The target was eukaryotic translation initiation factor 5 from an unclassified Chryseobacterium.

Target sequence, possibly a single domain: MSHSYLKKSQNTYDSGDVLRSNNMFNSSIHCYYYTCMQAMNHVFHIKENLTDSQIRDLSKTSESHNNAINRLVKIIGLSSRNALTVDLMKLKEKRQLADYREFLLDDDDSIESKGLCDNVMVQLNKIL

Starting minibinder: VTDEEVQALLNPEGRPKSREAFVAVLVEAGMDPDFVEILFDMPPEIIVQVLRKNGFPNLRDPKQ

Computed backbone of the complex, before any changes:
Amino acid sequence: MSHSYLKKSQNTYDSGDVLRSNNMFNSSIHCYYYTCMQAMNHVFHIKENLTDSQIRDLSKTSESHNNAINRLVKIIGLSSRNALTVDLMKLKEKRQLADYREFLLDDDDSIESKGLCDNVMVQLNKIL
Amino acid sequence: VTDEEVQALLNPEGRPKSREAFVAVLVEAGMDPDFVEILFDMPPEIIVQVLRKNGFPNLRDPKQ
């Protein structure tokens, strides 16, 4: 069970690295963002005892990413939450650009997104 | 979902044989649906490299 979400997160991160090394920057940014979302599902599973079905239901609305971020903020606590929220929101914005139409991002955008992802993962690991 | 089942999704050149099967099987294996849709259209060598990172390390290299 725990290996499901965290393993998916690691696999997605590694996919991002493959894509970045092959100059597929938009797709790499997608992966770095979803690395974070999958790790957050692990946090929800462990800290709130949500089932797979309940976690799947969190993903069913157009606001699901904002709702997941807000849920995470409630779990974490005051001192670390602002930096984490800022990084997640920046990464979400980058992913929206990366996925939307023909907007072409570059290696610098991918490097920045990977860095944001790394910072988020450090913060998530502190509460696990 | 096994490496053999995933291998069967691809022709010898590494291209997916069917979008419907590619998406259905890989989502069943736990991959993100949006990412699988993106992956479907990638070059064959990239598809295989990514799939190896997603739990299918024994996939064969695409033939030329």

All structures and binding effects below were computed, not measured.

## Design 1: K53R

Binder Lys53, in helix 4, lay against target Asp14 and Val18. With arginine there, predicted affinity decreased. The new residue reached Asp14 but not Val18, so preserving the positive charge was apparently not enough. The starting design remained the parent.

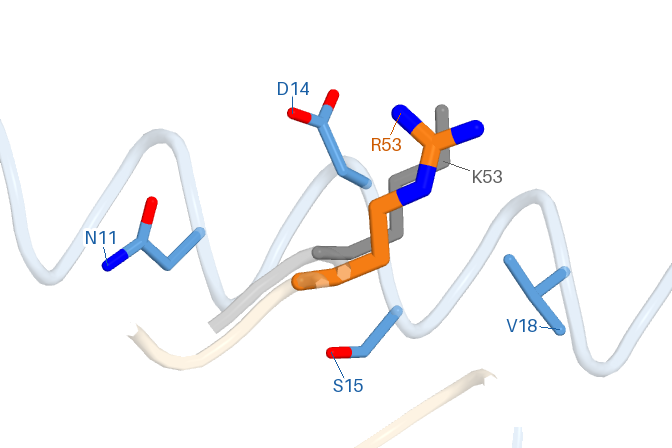
K53R near target Asp14 and Val18, with the old side chain in gray, the new one in orange and target residues in blue. Only one of the repeated predictions is pictured each time, with dashes for its possible hydrogen bonds; the discussion ignores those that don't recur across predictions.

## Design 2: K53Q

The same lysine became glutamine, which is shorter and neutral. This was predicted to weaken binding greatly, and the complex could not be modelled reliably. Lysine's reach and its charge beside the target's acidic Asp14 may both have mattered.

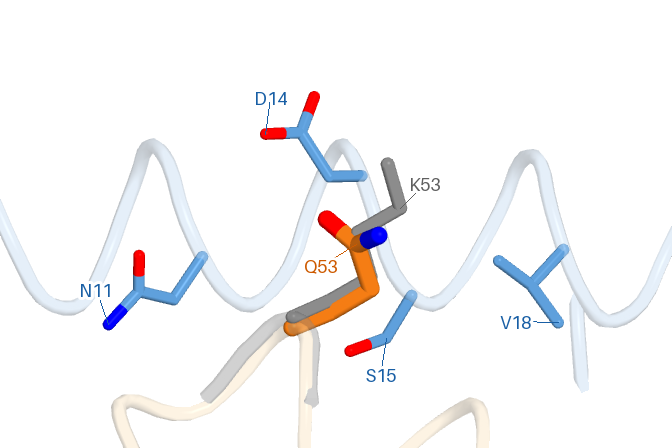
K53Q with target Asn11, Asp14, Ser15 and Val18.

## Design 3: D32Y and Q49E

Binder Asp32, in a loop, touched target Tyr34, while Gln49 in helix 4 touched target Val18. The double edit underperformed in silico and was dropped. Both new residues kept those partners, so the contacts did not explain the decline or show which edit caused it.

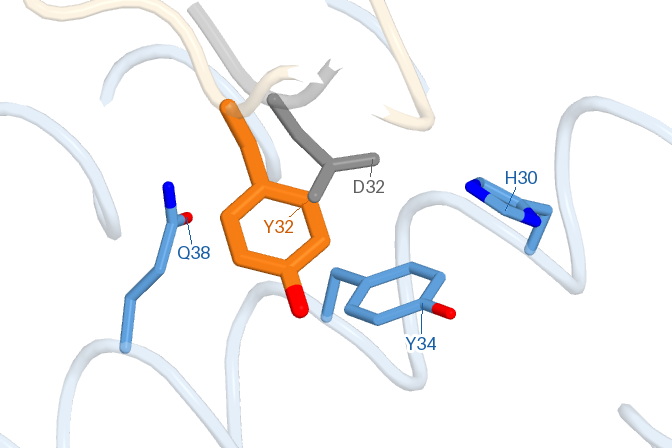
D32Y beside target His30, Tyr34 and Gln38.

## Design 4: F35W and I38K

In binder helix 3, Phe35 nestled among target Ser15, Leu19, His30 and Cys31, and Ile38 also met His30. The calculation strongly disfavored replacing them with tryptophan and lysine. No dependable binding mode emerged. The larger ring, the added charge or both could have been responsible.

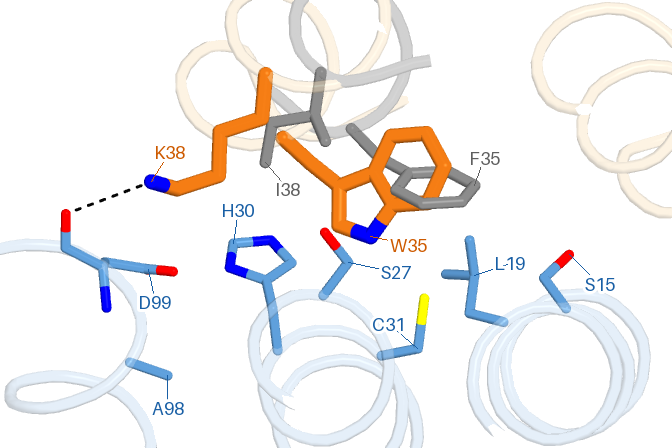
F35W and I38K with target Ser15, Leu19, Ser27, His30, Cys31 and Asp99.

## Design 5: K53Y

Tyrosine took the place of binder Lys53, the neighbor of target Asp14 and Val18. Predicted affinity fell sharply, and the binder's placement became uncertain. A rigid, uncharged ring was probably a poor substitute for a flexible chain ending in a positive charge.

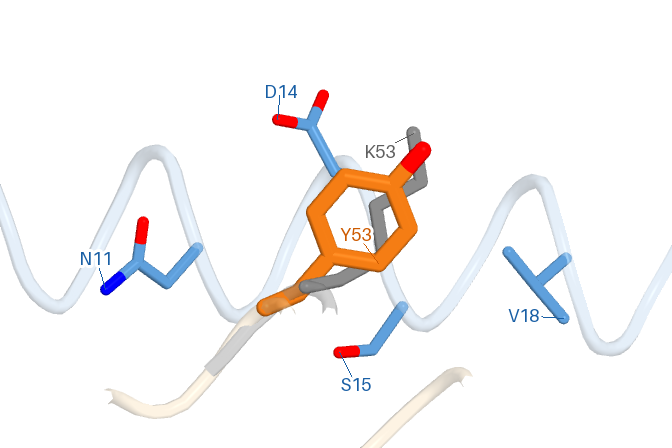
K53Y with target Asn11, Asp14, Ser15 and Val18.

## Design 6: N54E

Binder Asn54, in the loop after helix 4, formed a hydrogen bond with target Ser15. Glutamate here was expected to reduce affinity severely. It gave no trustworthy complex, perhaps because it is longer, negatively charged and unable to donate a side-chain hydrogen bond.

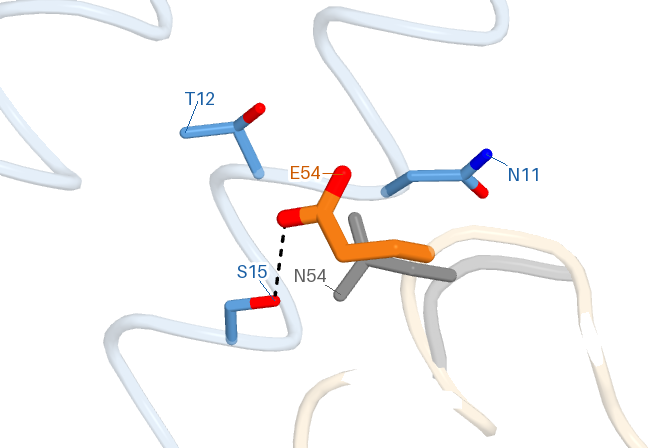
N54E near target Asn11, Thr12 and Ser15.

## Design 7: F35A and I46A

Two binder side chains were trimmed to alanine: Phe35, which contacted target Ser15, Leu19, His30 and Cys31, and Ile46 of helix 4, which contacted target Asn22 and Met24. The pair underperformed badly in silico. The model could not place the binder with confidence, plausibly because so much nonpolar surface was gone, though the two losses could not be separated.

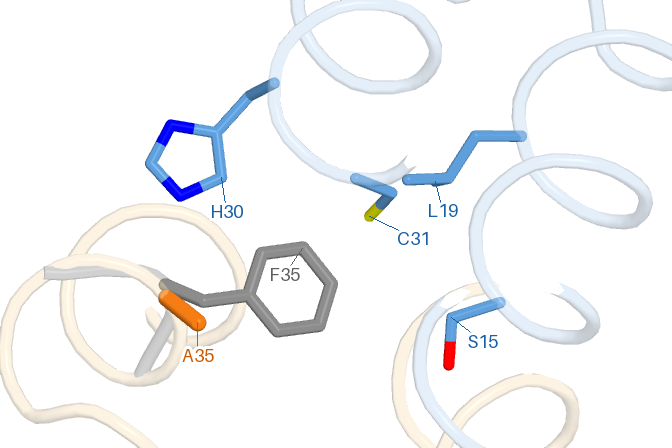
F35A laid onto the parent's pose, with target Ser15, Leu19, His30 and Cys31.

## Design 8: G30W

Gly30, in a binder loop, only grazed target Lys8. Tryptophan was predicted to strengthen binding, and this design became the parent. Trp30 rested against target His3, Ser4, Tyr5 and Lys8, and made a backbone hydrogen bond with Lys8. Its broad ring likely helped by covering surface that glycine could not reach.

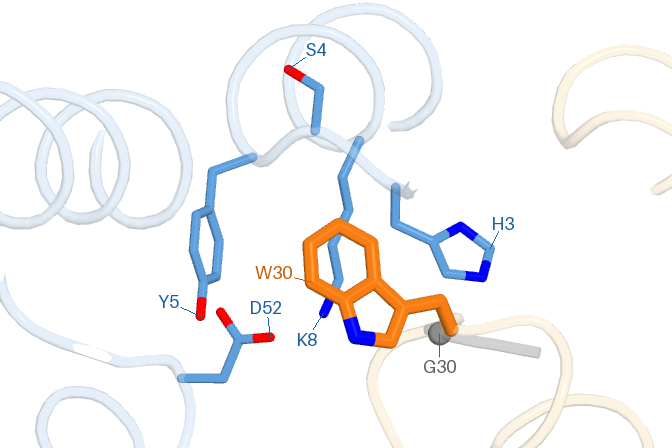
G30W among target His3, Ser4, Tyr5, Lys8 and Asp52.

## Design 9: D32E and I38Q

Binder Asp32, beside target Tyr34, was lengthened to glutamate, and binder Ile38, beside target His30, became glutamine. Predicted affinity increased, and both edits were carried forward. Glu32 kept the Tyr34 contact and added a hydrogen bond to His30, while the new glutamine formed hydrogen bonds with target Ser27 and Asp99. This polar patch seemed to suit polar partners, although neither edit was tested alone.

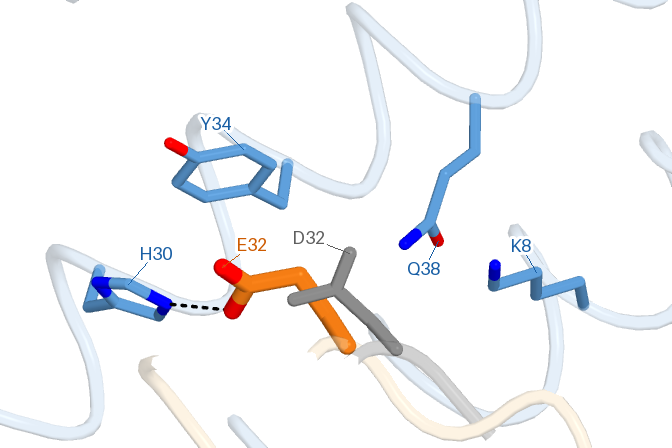
D32E with target Lys8, His30, Tyr34 and Gln38.

## Design 10: G55Y

Binder Gly55, in the loop after helix 4, made only slight contact with target Asn11. The calculation disfavored tyrosine, so glycine stayed. Tyr55 leaned on target Lys7 instead, suggesting that the ring was too bulky to engage Asn11 usefully.

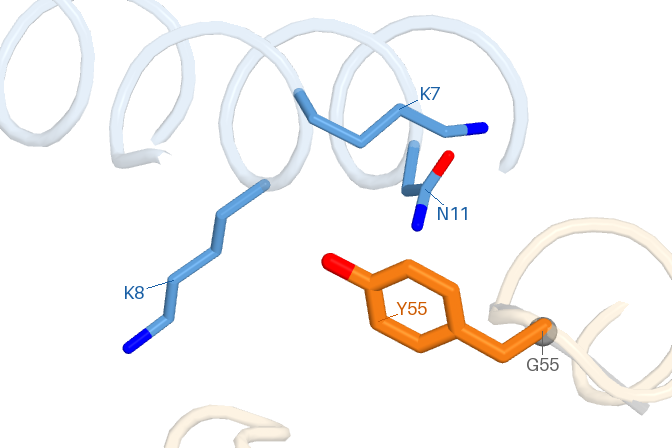
G55Y near target Lys7, Lys8 and Asn11.

## Design 11: D34V

Asp34, in binder helix 3, just brushed target His30. Valine left predicted affinity essentially unchanged and was not adopted. It made fuller contact with His30, but that extra packing appeared to be worth little.

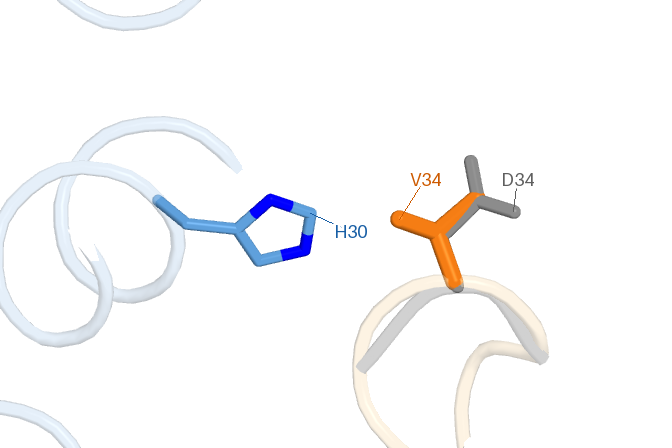
D34V beside target His30.

## Design 12: E32W

Binder Glu32, which hydrogen-bonded to target His30 and touched Tyr34, was exchanged for tryptophan. This edit was predicted to weaken binding substantially. Trp32 lay against target Tyr34 and Gln38, and binder Trp30 picked up target Arg56, but the bond to His30 vanished. The added packing probably could not make up for that polar interaction.

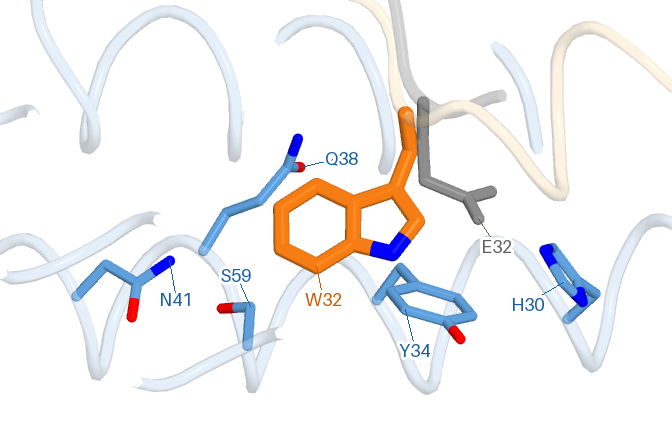
E32W with target His30, Tyr34, Gln38, Asn41 and Ser59.

## Design 13: K53R

Arginine again replaced binder Lys53 next to target Asp14 and Val18, now in the parent carrying G30W, D32E and I38Q. It underperformed in silico and was set aside. This time both contacts survived, while binder Trp30 lost target Tyr5. A missing Val18 contact therefore could not explain both arginine results; the bulkier tip may simply have fitted less well.

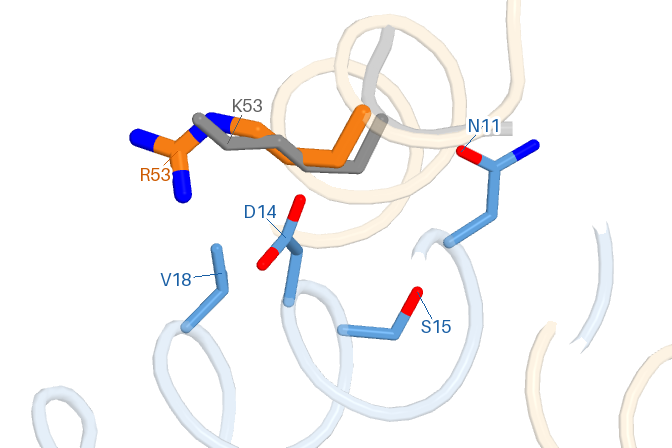
K53R with target Asn11, Asp14, Ser15 and Val18.

## Design 14: E32R

This edit reversed the charge of binder Glu32, the partner of target His30 and Tyr34. Predicted affinity dropped steeply, with no reliable arrangement of the two chains. Arginine's side chain donates hydrogen bonds rather than accepting them, so it was unlikely to reproduce glutamate's link to His30.

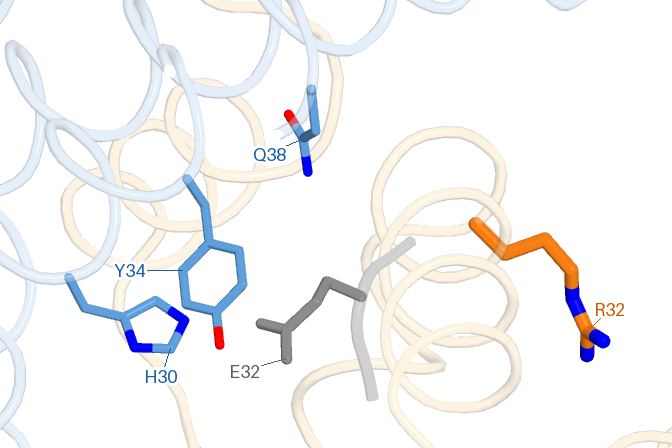
E32R laid onto the parent's pose, with target His30, Tyr34 and Gln38.

## Design 15: Q49L

Binder Gln49 sat against target Val18. The calculation was largely indifferent to leucine, and the parent kept glutamine. Leu49 made the same contact, suggesting that a more hydrophobic side chain offered no advantage here.

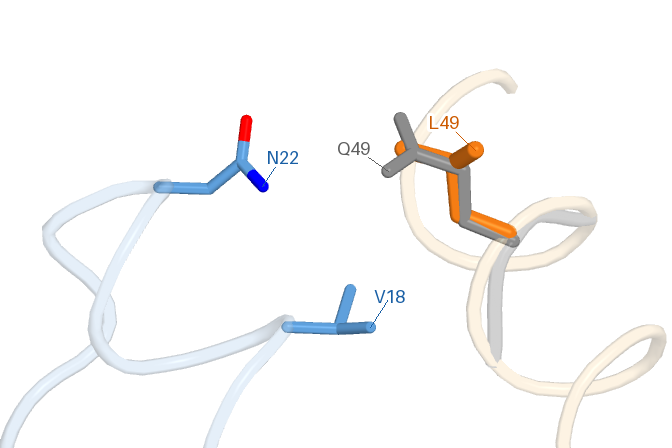
Q49L beside target Val18 and Asn22.

## Design 16: M42I

Met42, in the binder loop between helices 3 and 4, contacted target Leu19 and Met24. Isoleucine was expected to reduce affinity markedly. It scarcely reached either residue, and the hydrogen bonds from binder Glu32 to target His30 and from binder Gln38 to target Ser27 disappeared. The shorter, branched chain probably left a gap that unsettled the neighboring interface.

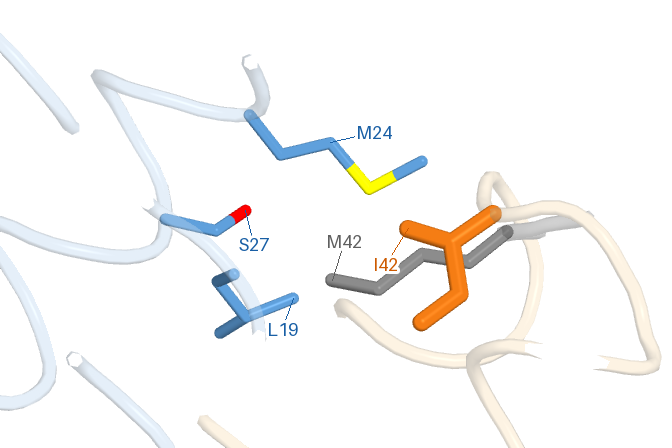
M42I with target Leu19, Met24 and Ser27.

## Design 17: F35H

Histidine, a smaller and more polar ring, replaced binder Phe35 amid target Ser15, Leu19, His30 and Cys31. The calculation heavily disfavored it. His35 hydrogen-bonded to target His30 and touched Tyr34, but left Ser15, Leu19 and Cys31. Binder Glu32 traded His30 for a salt bridge with target Lys8 and a hydrogen bond with target Gln38, while the binder's own Gln38 lost its bonds to Ser27 and Asp99. The new polar contacts apparently could not replace a well-seated nonpolar ring.

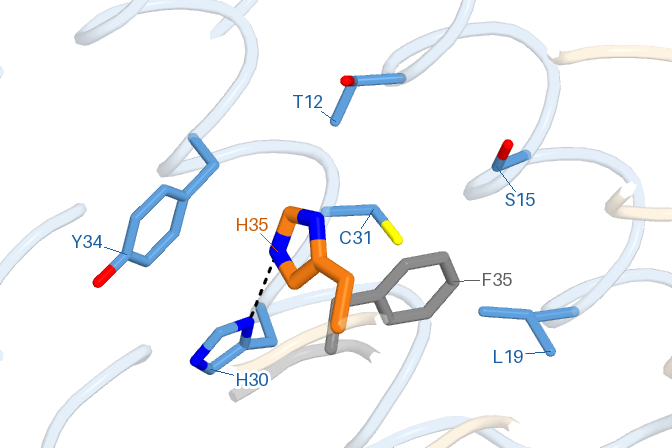
F35H among target Ser15, Leu19, His30, Cys31 and Tyr34.

## Design 18: I46Y

Binder Ile46, which lay against target Asn22 and Met24, was enlarged to tyrosine. Predicted affinity decreased drastically, and no convincing complex was obtained. The ring may have been too large for a space that isoleucine fitted.

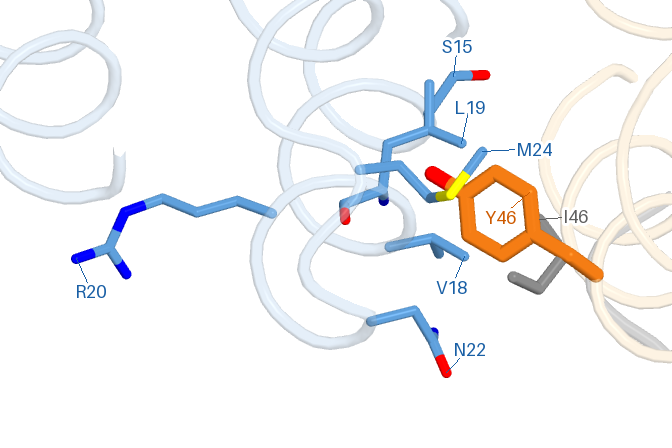
I46Y laid onto the parent's pose, with target Val18, Leu19, Asn22 and Met24.

## Design 19: G55S

Binder Gly55, in marginal contact with target Asn11, became serine. The edit was expected to enhance affinity and was kept. Ser55 formed a hydrogen bond with Asn11, so a small hydroxyl-bearing side chain seemed to fit where tyrosine had not.

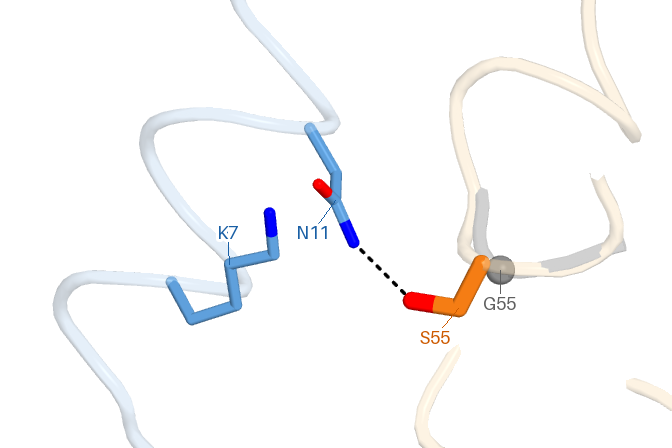
G55S near target Lys7 and Asn11.

## The final design

Design 19 was the best overall, combining G30W, D32E, I38Q and G55S. It far outperformed the starting binder in silico, and its interface was modelled with confidence.

Final sequence: VTDEEVQALLNPEGRPKSREAFVAVLVEAWMEPDFVEQLFDMPPEIIVQVLRKNSFPNLRDPKQ

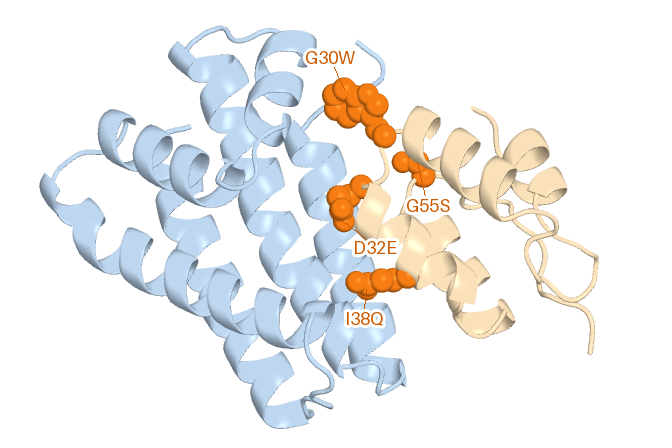
The final complex, with the target in pale blue, the binder in pale orange and side chains that differ from the start as orange spheres.

## What this target wants

The predictions favored a closely fitted nonpolar center. Binder Phe35 sat among target Ser15, Leu19, His30 and Cys31, Met42 spanned Leu19 and Met24, and Ile46 met Asn22 and Met24. Binder Pro43 and Val50 also touched this patch but were never varied. Elsewhere, bulk was favored at binder position 30, where tryptophan finally lay against target His3, Tyr5 and Asp52 and kept its backbone bond with Lys8.

Around the center, the calculation favored hydrogen-bonding side chains of suitable length: binder Glu32 for target His30, together with Gln38 for Ser27 and Asp99, Asn54 for Ser15, and Ser55 for Asn11. Lysine beat every alternative tried at position 53, beside target Asp14 and Val18. Valine at 34 and leucine at 49 made little predicted difference.

The predictions argued against histidine at 35, isoleucine at 42, tryptophan or arginine at 32, glutamate at 54, and tyrosine at 46 or 55. A new contact was not enough by itself, and the favored edits added interactions while leaving the nonpolar center intact.